The target was a cupin domain-containing protein with the sequence: MVTFSKVEDLPSHKVPNGLMHRLIGDKLTVMWGHRGKGSQTPKHSHPHEQIAWLVSGKLDCRIGDGPVQSLEAGTTFLIPGGVEHEFWYREDCEIVEIFSPPRHDLFPGGKHAQGL

The starting design was a 91-residue minibinder with the sequence: GPEPDQTPEELREAVRDLAQEFAWLLKQGFTPEEAAAELRRLARLAGVPPFALYDEILDDLVELGRAAGDPEESRRLAAKIRERVEAYIRR

Predicted structure:
């Protein structure tokens, strides 16, 4: 399947503090969206390996049992499958998240915990 | 195994999400038939059990997509989708 779409035109779902857009392919899923200053992505995990790119803003994160890390725009980071993580958004952020295998839990009728 | 139970709100949300995905595929140049086929294929790959009415709603969406350019028929078909969901919830 070949598609062309601006990220803001992709199908979307609500998360606790915003809206995320997604493209679910056969091998990958990409999510894009904004998270408001002072909000949080609550602690969770999924079996999918995740690579994130903080396009703009600042956030703090904890990945697994590691220390809280303060990240600035331009940072990429990887979260291994099954590893708990949580984020604190210290500014308004624009973030891209990439998953493999695809986030099938985000399909209509899927069992996603708050879209995370 | 038994089908997953869904609350009325979960079913309404799932139907709305399916309609959103279908409309997006039409914007990508899929015919209504191609969009429905792709969504059925992706659901099978996902291993997600269909929510109640999944195939019926997709059939309704194909009819609605075919009615593009006919506002009266489009309104009738959109109302049909809504009534199908609400009738199921009332059971």
């Amino acid at each position: 399947m070949v598609t062309f779409s601006k990220v803001e035109d992709l199908p979307s779902h609500k998360v606790p503090n915003g809206l995320m857009h997604r493209l679910i392919g056969d091998k990958l899923t990409v999510m894009w969206g904004h998270r408001g200053k002072g909000s949080q992505t609550p602690k969770h995990s999924h079996p999918h390996e995740q690579i994130a790119w903080l396009v703009s803003g600042k956030l703090d994160c904890r990945i697994g049992d590691g220390p809280v890390q303060s990240l600035e725009a331009g940072t990429t980071f990887l979260i291994p499958g099954g590893v708990e993580h949580e984020f604190w958004y210290r500014e308004d952020c624009e973030i891209v998240e990439i998953f493999s295998p695809p986030r099938h839990d985000l399909f209509p009728g899927g069992k996603h915990a708050q879209g995370l | 195994g038994p089908e997953p139970d869904q609350t009325p709100e979960e079913l309404r949300e799932a139907v709305r999400d399916l309609a959103q995905e279908f409309a997006w595929l039409l914007k990508q140049g899929f015919t209504p038939e191609e969009a429905a086929a792709e969504l059925r294929r992706l659901a099978r790959l996902a291993g997600v059990p269909p929510f109640a009415l999944y195939d019926e709603i997709l059939d309704d969406l194909v009819e609605l997509g075919r009615a593009a350019g006919d506002p009266e028929e489009s309104r009738r078909l959109a109302a049909k989708i809504r009534e199908r969901v609400e009738a199921y919830i009332r059971r």

All structures and effects on binding described here were predicted computationally, and none was measured.

The first variant, D17E in helix 1 of the binder, was expected to enhance affinity and became the running best. Asp17 had rested against target Pro108, whereas Glu17 reached target His13 as well. Glutamate carries the same charge on a side chain one methylene longer, so the benefit probably came from reach. Elsewhere, binder Glu13 gained a contact with target Lys14, while binder Glu38, Arg41 and Ala46 lost their interactions with target Met1, Asp26 and His104, respectively.

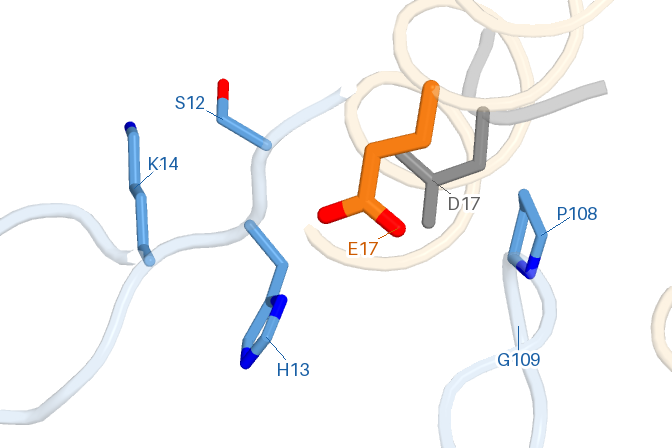
D17E is shown with the old side chain in gray, the new one in orange, and target residues including His13, Lys14 and Pro108 in blue. Dashes in these pictures mark polar contacts in a single prediction; the description keeps to bonds found in a majority of the models.

W24H, also in helix 1, was expected to reduce affinity greatly and was discarded. Trp24 had lain against target Thr3, Ser5, Leu10, Pro11 and Leu23 and formed a hydrogen bond with Ser5. With histidine in its place, the binder could not be positioned reliably on the target. The smaller, more polar imidazole probably could not cover the largely nonpolar patch spanned by the indole.

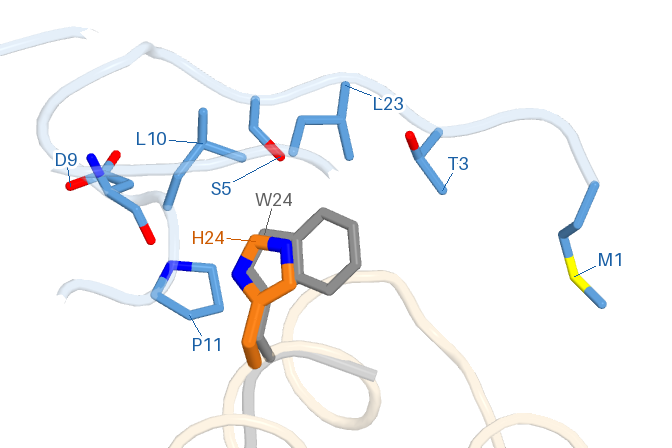
W24H is shown among target Thr3, Ser5, Leu10, Pro11 and Leu23.

In helix 2, L45K was expected to enhance affinity and was carried forward with D17E. Both leucine and lysine contacted target His104; lysine can pack through its methylenes while leaving its charged tip in solvent. Binder Leu39 and Val48 newly engaged target Phe107, and Val48 also met target Gly109, while binder Pro50 lost contact with Phe107. The gain may therefore have come partly from altered packing around this target loop.

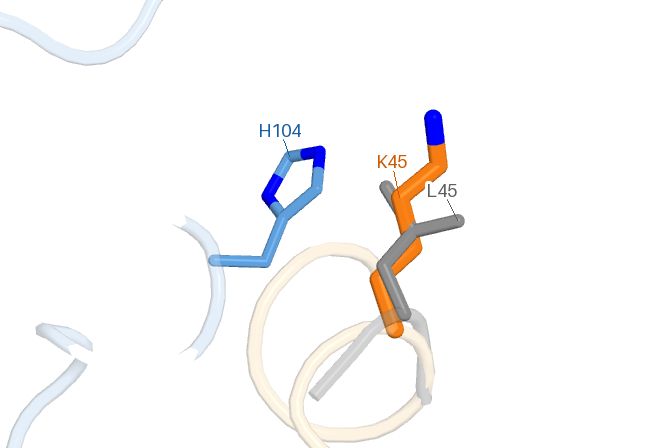
L45K is shown beside target His104.

A large reduction in affinity was expected for W24Q, which left the running best unchanged. As with histidine, no dependable binding arrangement emerged. Glutamine can form hydrogen bonds but has no broad, flat ring to lay over target Leu10, Pro11 and Leu23, suggesting that hydrogen-bonding ability alone could not replace binder Trp24.

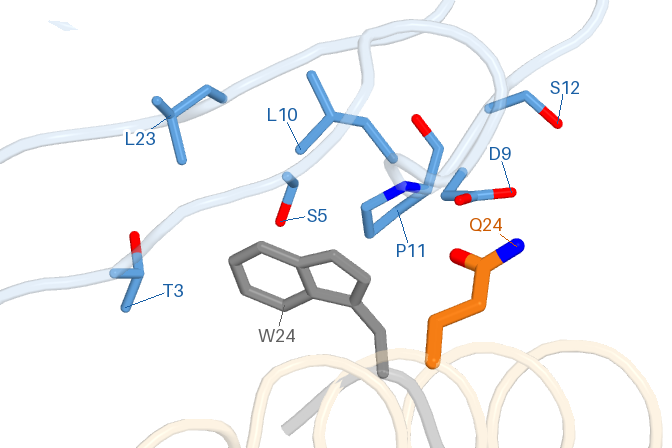
W24Q is shown with target Thr3, Ser5, Leu10, Pro11 and Leu23.

The combination of E17Q, L18I, V48L and Y54W was expected to reduce affinity and was not kept. Gln17 retained the contacts with target His13 and Pro108, and Leu48, in a binder loop, retained those with target Phe107 and Gly109. Position 18 in helix 1 switched from Phe107 to Pro108, which binder Glu21 no longer touched. In helix 3, Tyr54 had contacted Phe107 and hydrogen-bonded to the Pro108 backbone, but Trp54 made no persistent contact with the target. That loss was a plausible contributor, although the effects of the four mutations could not be separated.

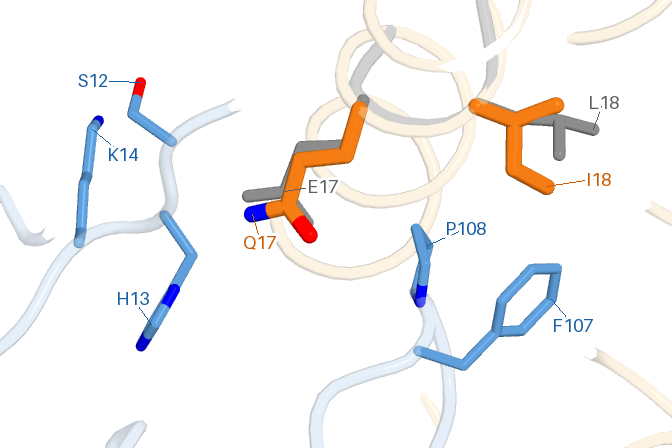
E17Q and L18I are shown near target His13, Phe107 and Pro108.

E21Y in helix 1 was expected to leave affinity essentially unchanged, and the running best retained glutamate. Glu21 had contacted target Pro11 and Pro108 and formed a salt bridge with target Arg22. Tyrosine kept both proline contacts and reached target Phe107, but gave up the salt bridge. The added aromatic packing may have roughly offset the lost charge pair.

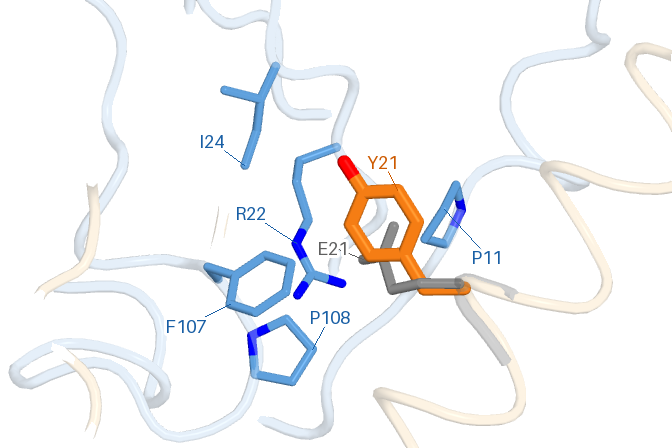
E21Y is shown with target Pro11, Arg22, Phe107 and Pro108.

Together, A14I, G47K, P50A and Y54F were expected to enhance affinity, and all four entered the running best. Ala14 in helix 1 had only grazed target Pro108 and Gly109, whereas the larger Ile14 packed against both. Phe54, lacking the tyrosine hydroxyl, lost the hydrogen bond to the Pro108 backbone and rested on Pro108 instead of target Phe107. Binder Val48 also lost its Phe107 contact, and binder loop positions 47 and 50 had no lasting target contact before or after. Better nonpolar coverage of Pro108 was a reasonable explanation, but no single mutation could be credited.

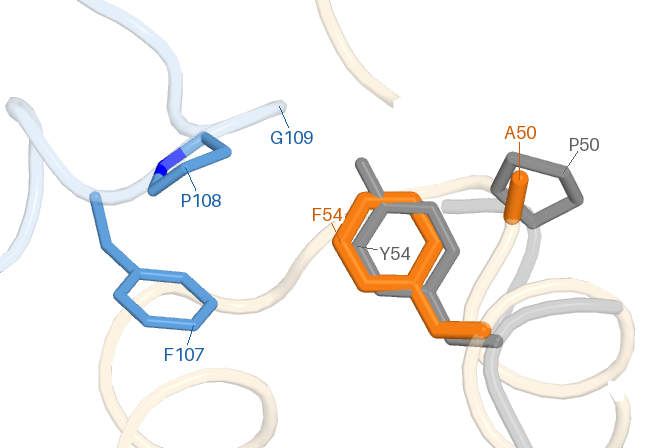
Y54F and P50A are shown with target Phe107, Pro108 and Gly109.

The helix 2 mutation L39I was expected to reduce affinity and was dropped. Both isomers contacted target Phe107. Binder Phe54 lost its contact with target Pro108, although binder Glu13, Leu18 and Gln20 gained contacts with target Lys14, Pro108 and Ser12, respectively. Isoleucine branches closer to the backbone than leucine and may have disturbed neighboring side chains in a way that the added contacts did not repay.

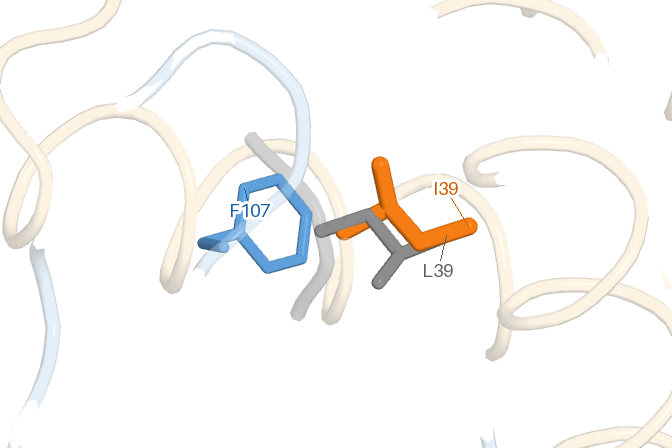
L39I is shown next to target Phe107.

For V48I, in the binder loop between helices 2 and 3, reduced affinity was expected, so valine stayed. Either residue lay against target Gly109, and the contacts did not explain the difference. Because glycine lacks a side chain, packing here is directly against the target backbone, where there may have been little room for another carbon.

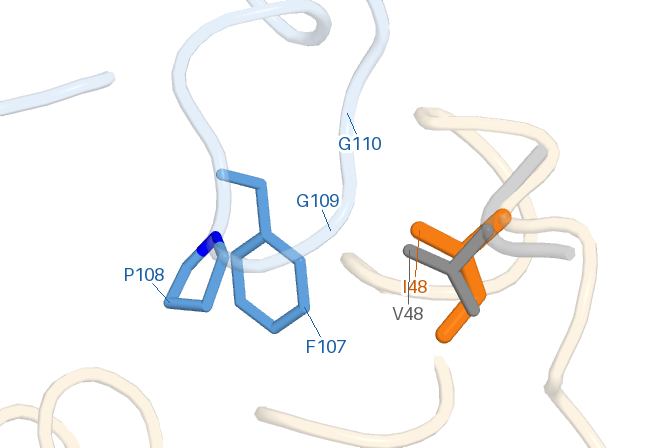
V48I is shown alongside target Phe107, Pro108, Gly109 and Gly110.

L18M in helix 1 was expected to reduce affinity and was not retained. Leu18 had packed against target Phe107, whereas Met18 lost that contact and merely brushed target Pro108. Both side chains are hydrophobic, so the branched shape of leucine probably suited the aromatic ring better than the slender, flexible methionine.

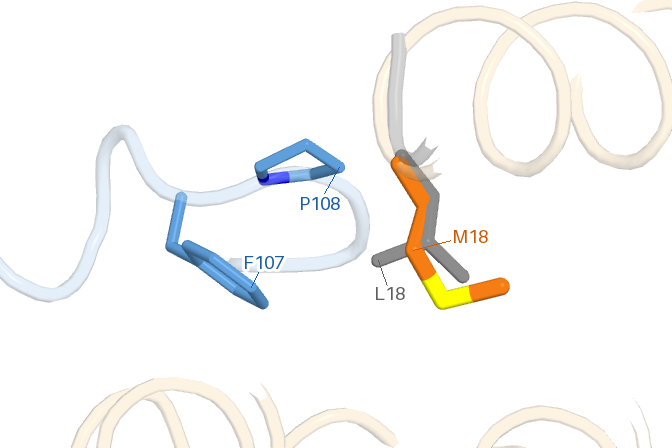
L18M is shown with target Phe107 and Pro108.

W24Q, now introduced into the updated running best, was expected to reduce affinity sharply, and tryptophan was kept. The packing of Trp24 and its hydrogen bond to target Ser5 gave way to a glancing contact with target Asp9. Binder Gln20 also lost its contact with target Pro11 and its hydrogen bond to the target Ser12 backbone, and binder Gln28 no longer touched target Thr3. Trp24 thus appeared to hold the adjacent turns of helix 1 against the target.

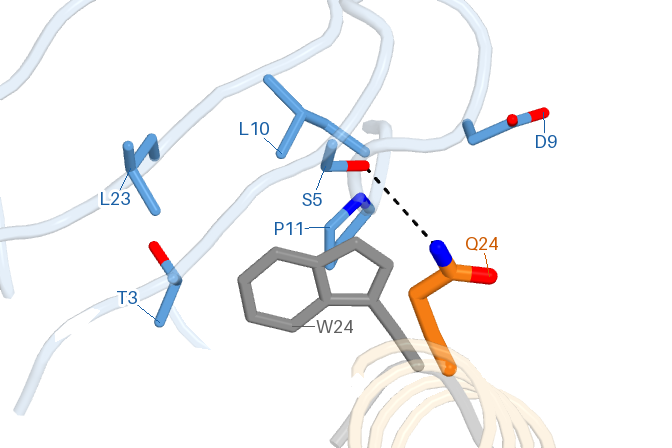
W24Q is shown amid target Thr3, Ser5, Asp9, Leu10, Pro11 and Leu23.

E17D, which restored the starting residue, was expected to reduce affinity, so Glu17 remained. In this background, both acids contacted only target Pro108, and the contacts offered no explanation. The result nevertheless agreed with the first variant in favoring the longer side chain.

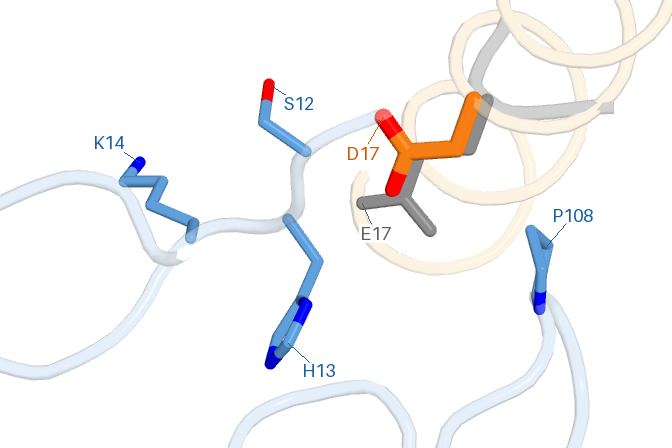
E17D is shown near target Ser12, His13, Lys14 and Pro108.

The loop mutation V48E was expected to reduce affinity substantially and was set aside. Glu48 contacted target Gly109, just as valine had. The penalty may have arisen from pressing a longer, charged side chain against the target backbone, partly stripping the carboxylate of water without supplying a positive partner.

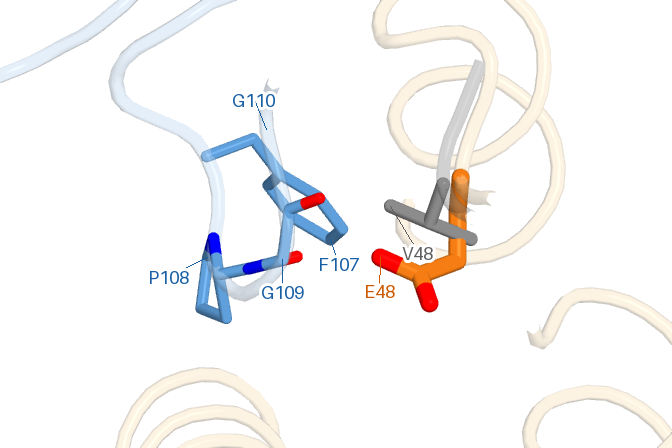
V48E is shown beside target Phe107, Pro108, Gly109 and Gly110.

With A43L in helix 2, affinity was expected to be much reduced, and the running best kept alanine. Leu43 still touched target Phe107, but binder Glu21 and Phe54 lost contact with target Pro108, as did binder Gln20 with target Pro11. These losses in the other two helices suggested that the bulkier side chain acted as a wedge where alanine had allowed a close approach.

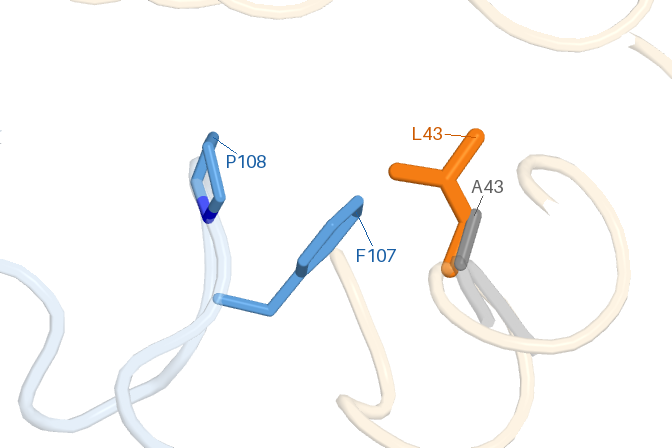
A43L is shown with target Phe107 and Pro108.

A variant combining L18S, F30L, A43R and F54Q was expected to reduce affinity and was not carried forward. Ser18 lost the leucine's contact with target Phe107 and only skimmed target Pro108, while Gln54 exchanged packing against Pro108 for faint contacts with both. Leu30, in a binder loop, stayed on target Met1, and Arg43 stayed on Phe107. Binder Glu21 and Leu39 lost Pro108 and Phe107, respectively, whereas binder Glu13 and Glu17 gained target Lys14 and His13. Introducing polar residues around the nonpolar target loop probably loosened its packing, although no individual mutation could be blamed. The penalty was smaller than for A43L alone, perhaps because flexible arginine could bend away.

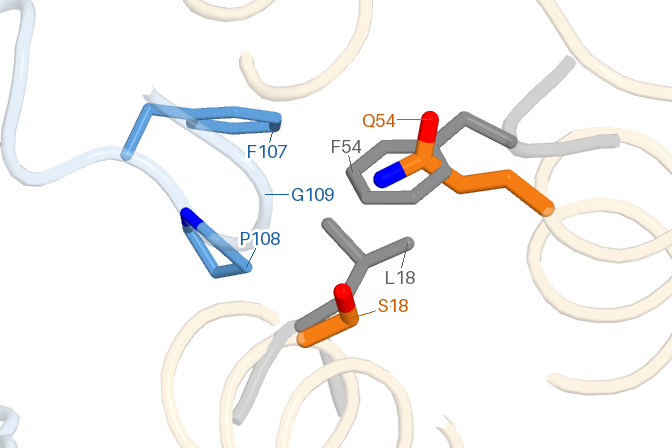
F54Q and L18S are shown around target Phe107, Pro108 and Gly109.

No appreciable change in affinity was expected from E38Q in helix 2, and it was not adopted. Glu38 had made marginal contact with target Met1, and Gln38 settled against it more fully. A neutral amide may sit more easily beside methionine, but this contact appeared to contribute little.

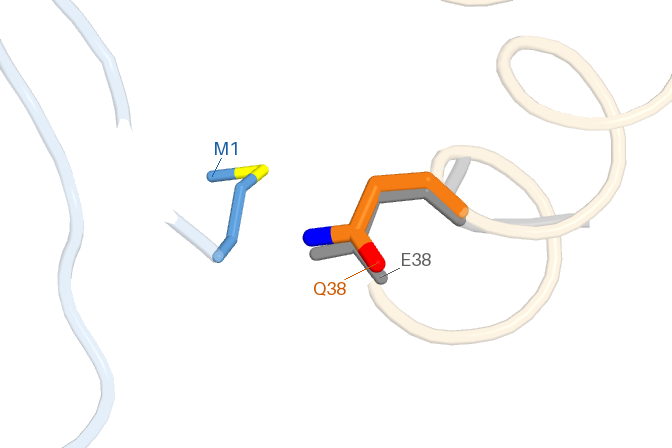
E38Q is shown next to target Met1.

E17A in helix 1 was expected to reduce affinity, leaving the running best as it was. Alanine still touched target Pro108, but binder Gln20 lost both its contact with target Pro11 and its hydrogen bond to the target Ser12 backbone. Taken with the aspartate results, this suggested that the length of glutamate helped seat this part of the helix.

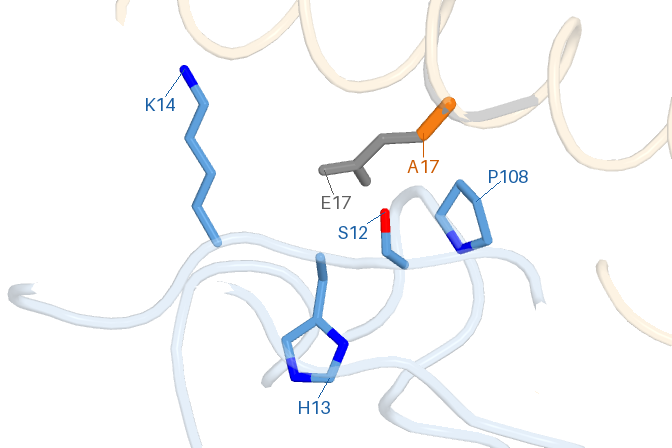
E17A is shown with target Ser12, His13, Lys14 and Pro108.

The best design overall carried A14I, D17E, L45K, G47K, P50A and Y54F, which together were expected to enhance affinity greatly over the starting design. Its interface was predicted with confidence, and its sequence was: GPEPDQTPEELREIVRELAQEFAWLLKQGFTPEEAAAELRRLARKAKVPAFALFDEILDDLVELGRAAGDPEESRRLAAKIRERVEAYIRR

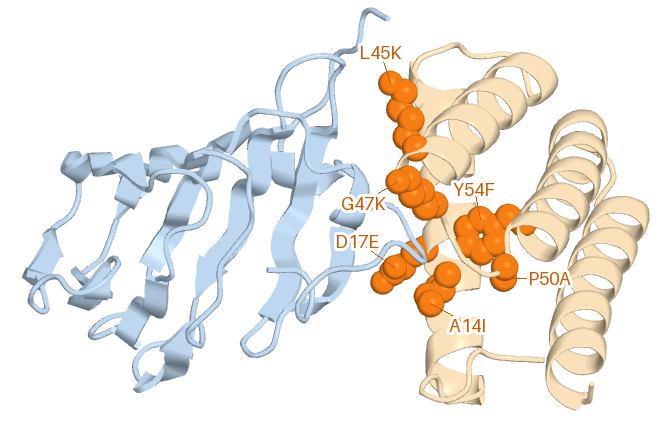
The whole final complex is shown with the target in pale blue, the binder in pale orange, and side chains that differ from the starting design as orange spheres.

Overall, the predictions favored a binder that covered two largely nonpolar sites on the target. At the first, formed by target Thr3, Ser5, Leu10, Pro11 and Leu23, they favored the large indole of binder Trp24, flanked by binder Gln20 and Gln28 hydrogen-bonding to the target backbone. At the second, the target loop from Phe107 to Gly109, they favored closely fitted nonpolar side chains: binder Leu18, Leu39 and the small Ala43 against Phe107, and binder Val48 against Gly109. Binder Leu42, Ala46, Ile14 and Phe54 completed this surface, although none was tested alone. Around these sites, long charged binder residues were favored, with Glu17 beside target Pro108 and Lys45 beside target His104. Binder position 21 accepted either a glutamate paired with target Arg22 or a tyrosine against Phe107.

The changes to avoid in the binder, according to the predictions, were above all a smaller polar residue at position 24, the bulk of leucine at 43 and a negative charge at 48. Shortening Glu17 was also unfavorable, as were even conservative hydrophobic exchanges at positions 18, 39 and 48, where side-chain shape appeared to matter in addition to hydrophobicity.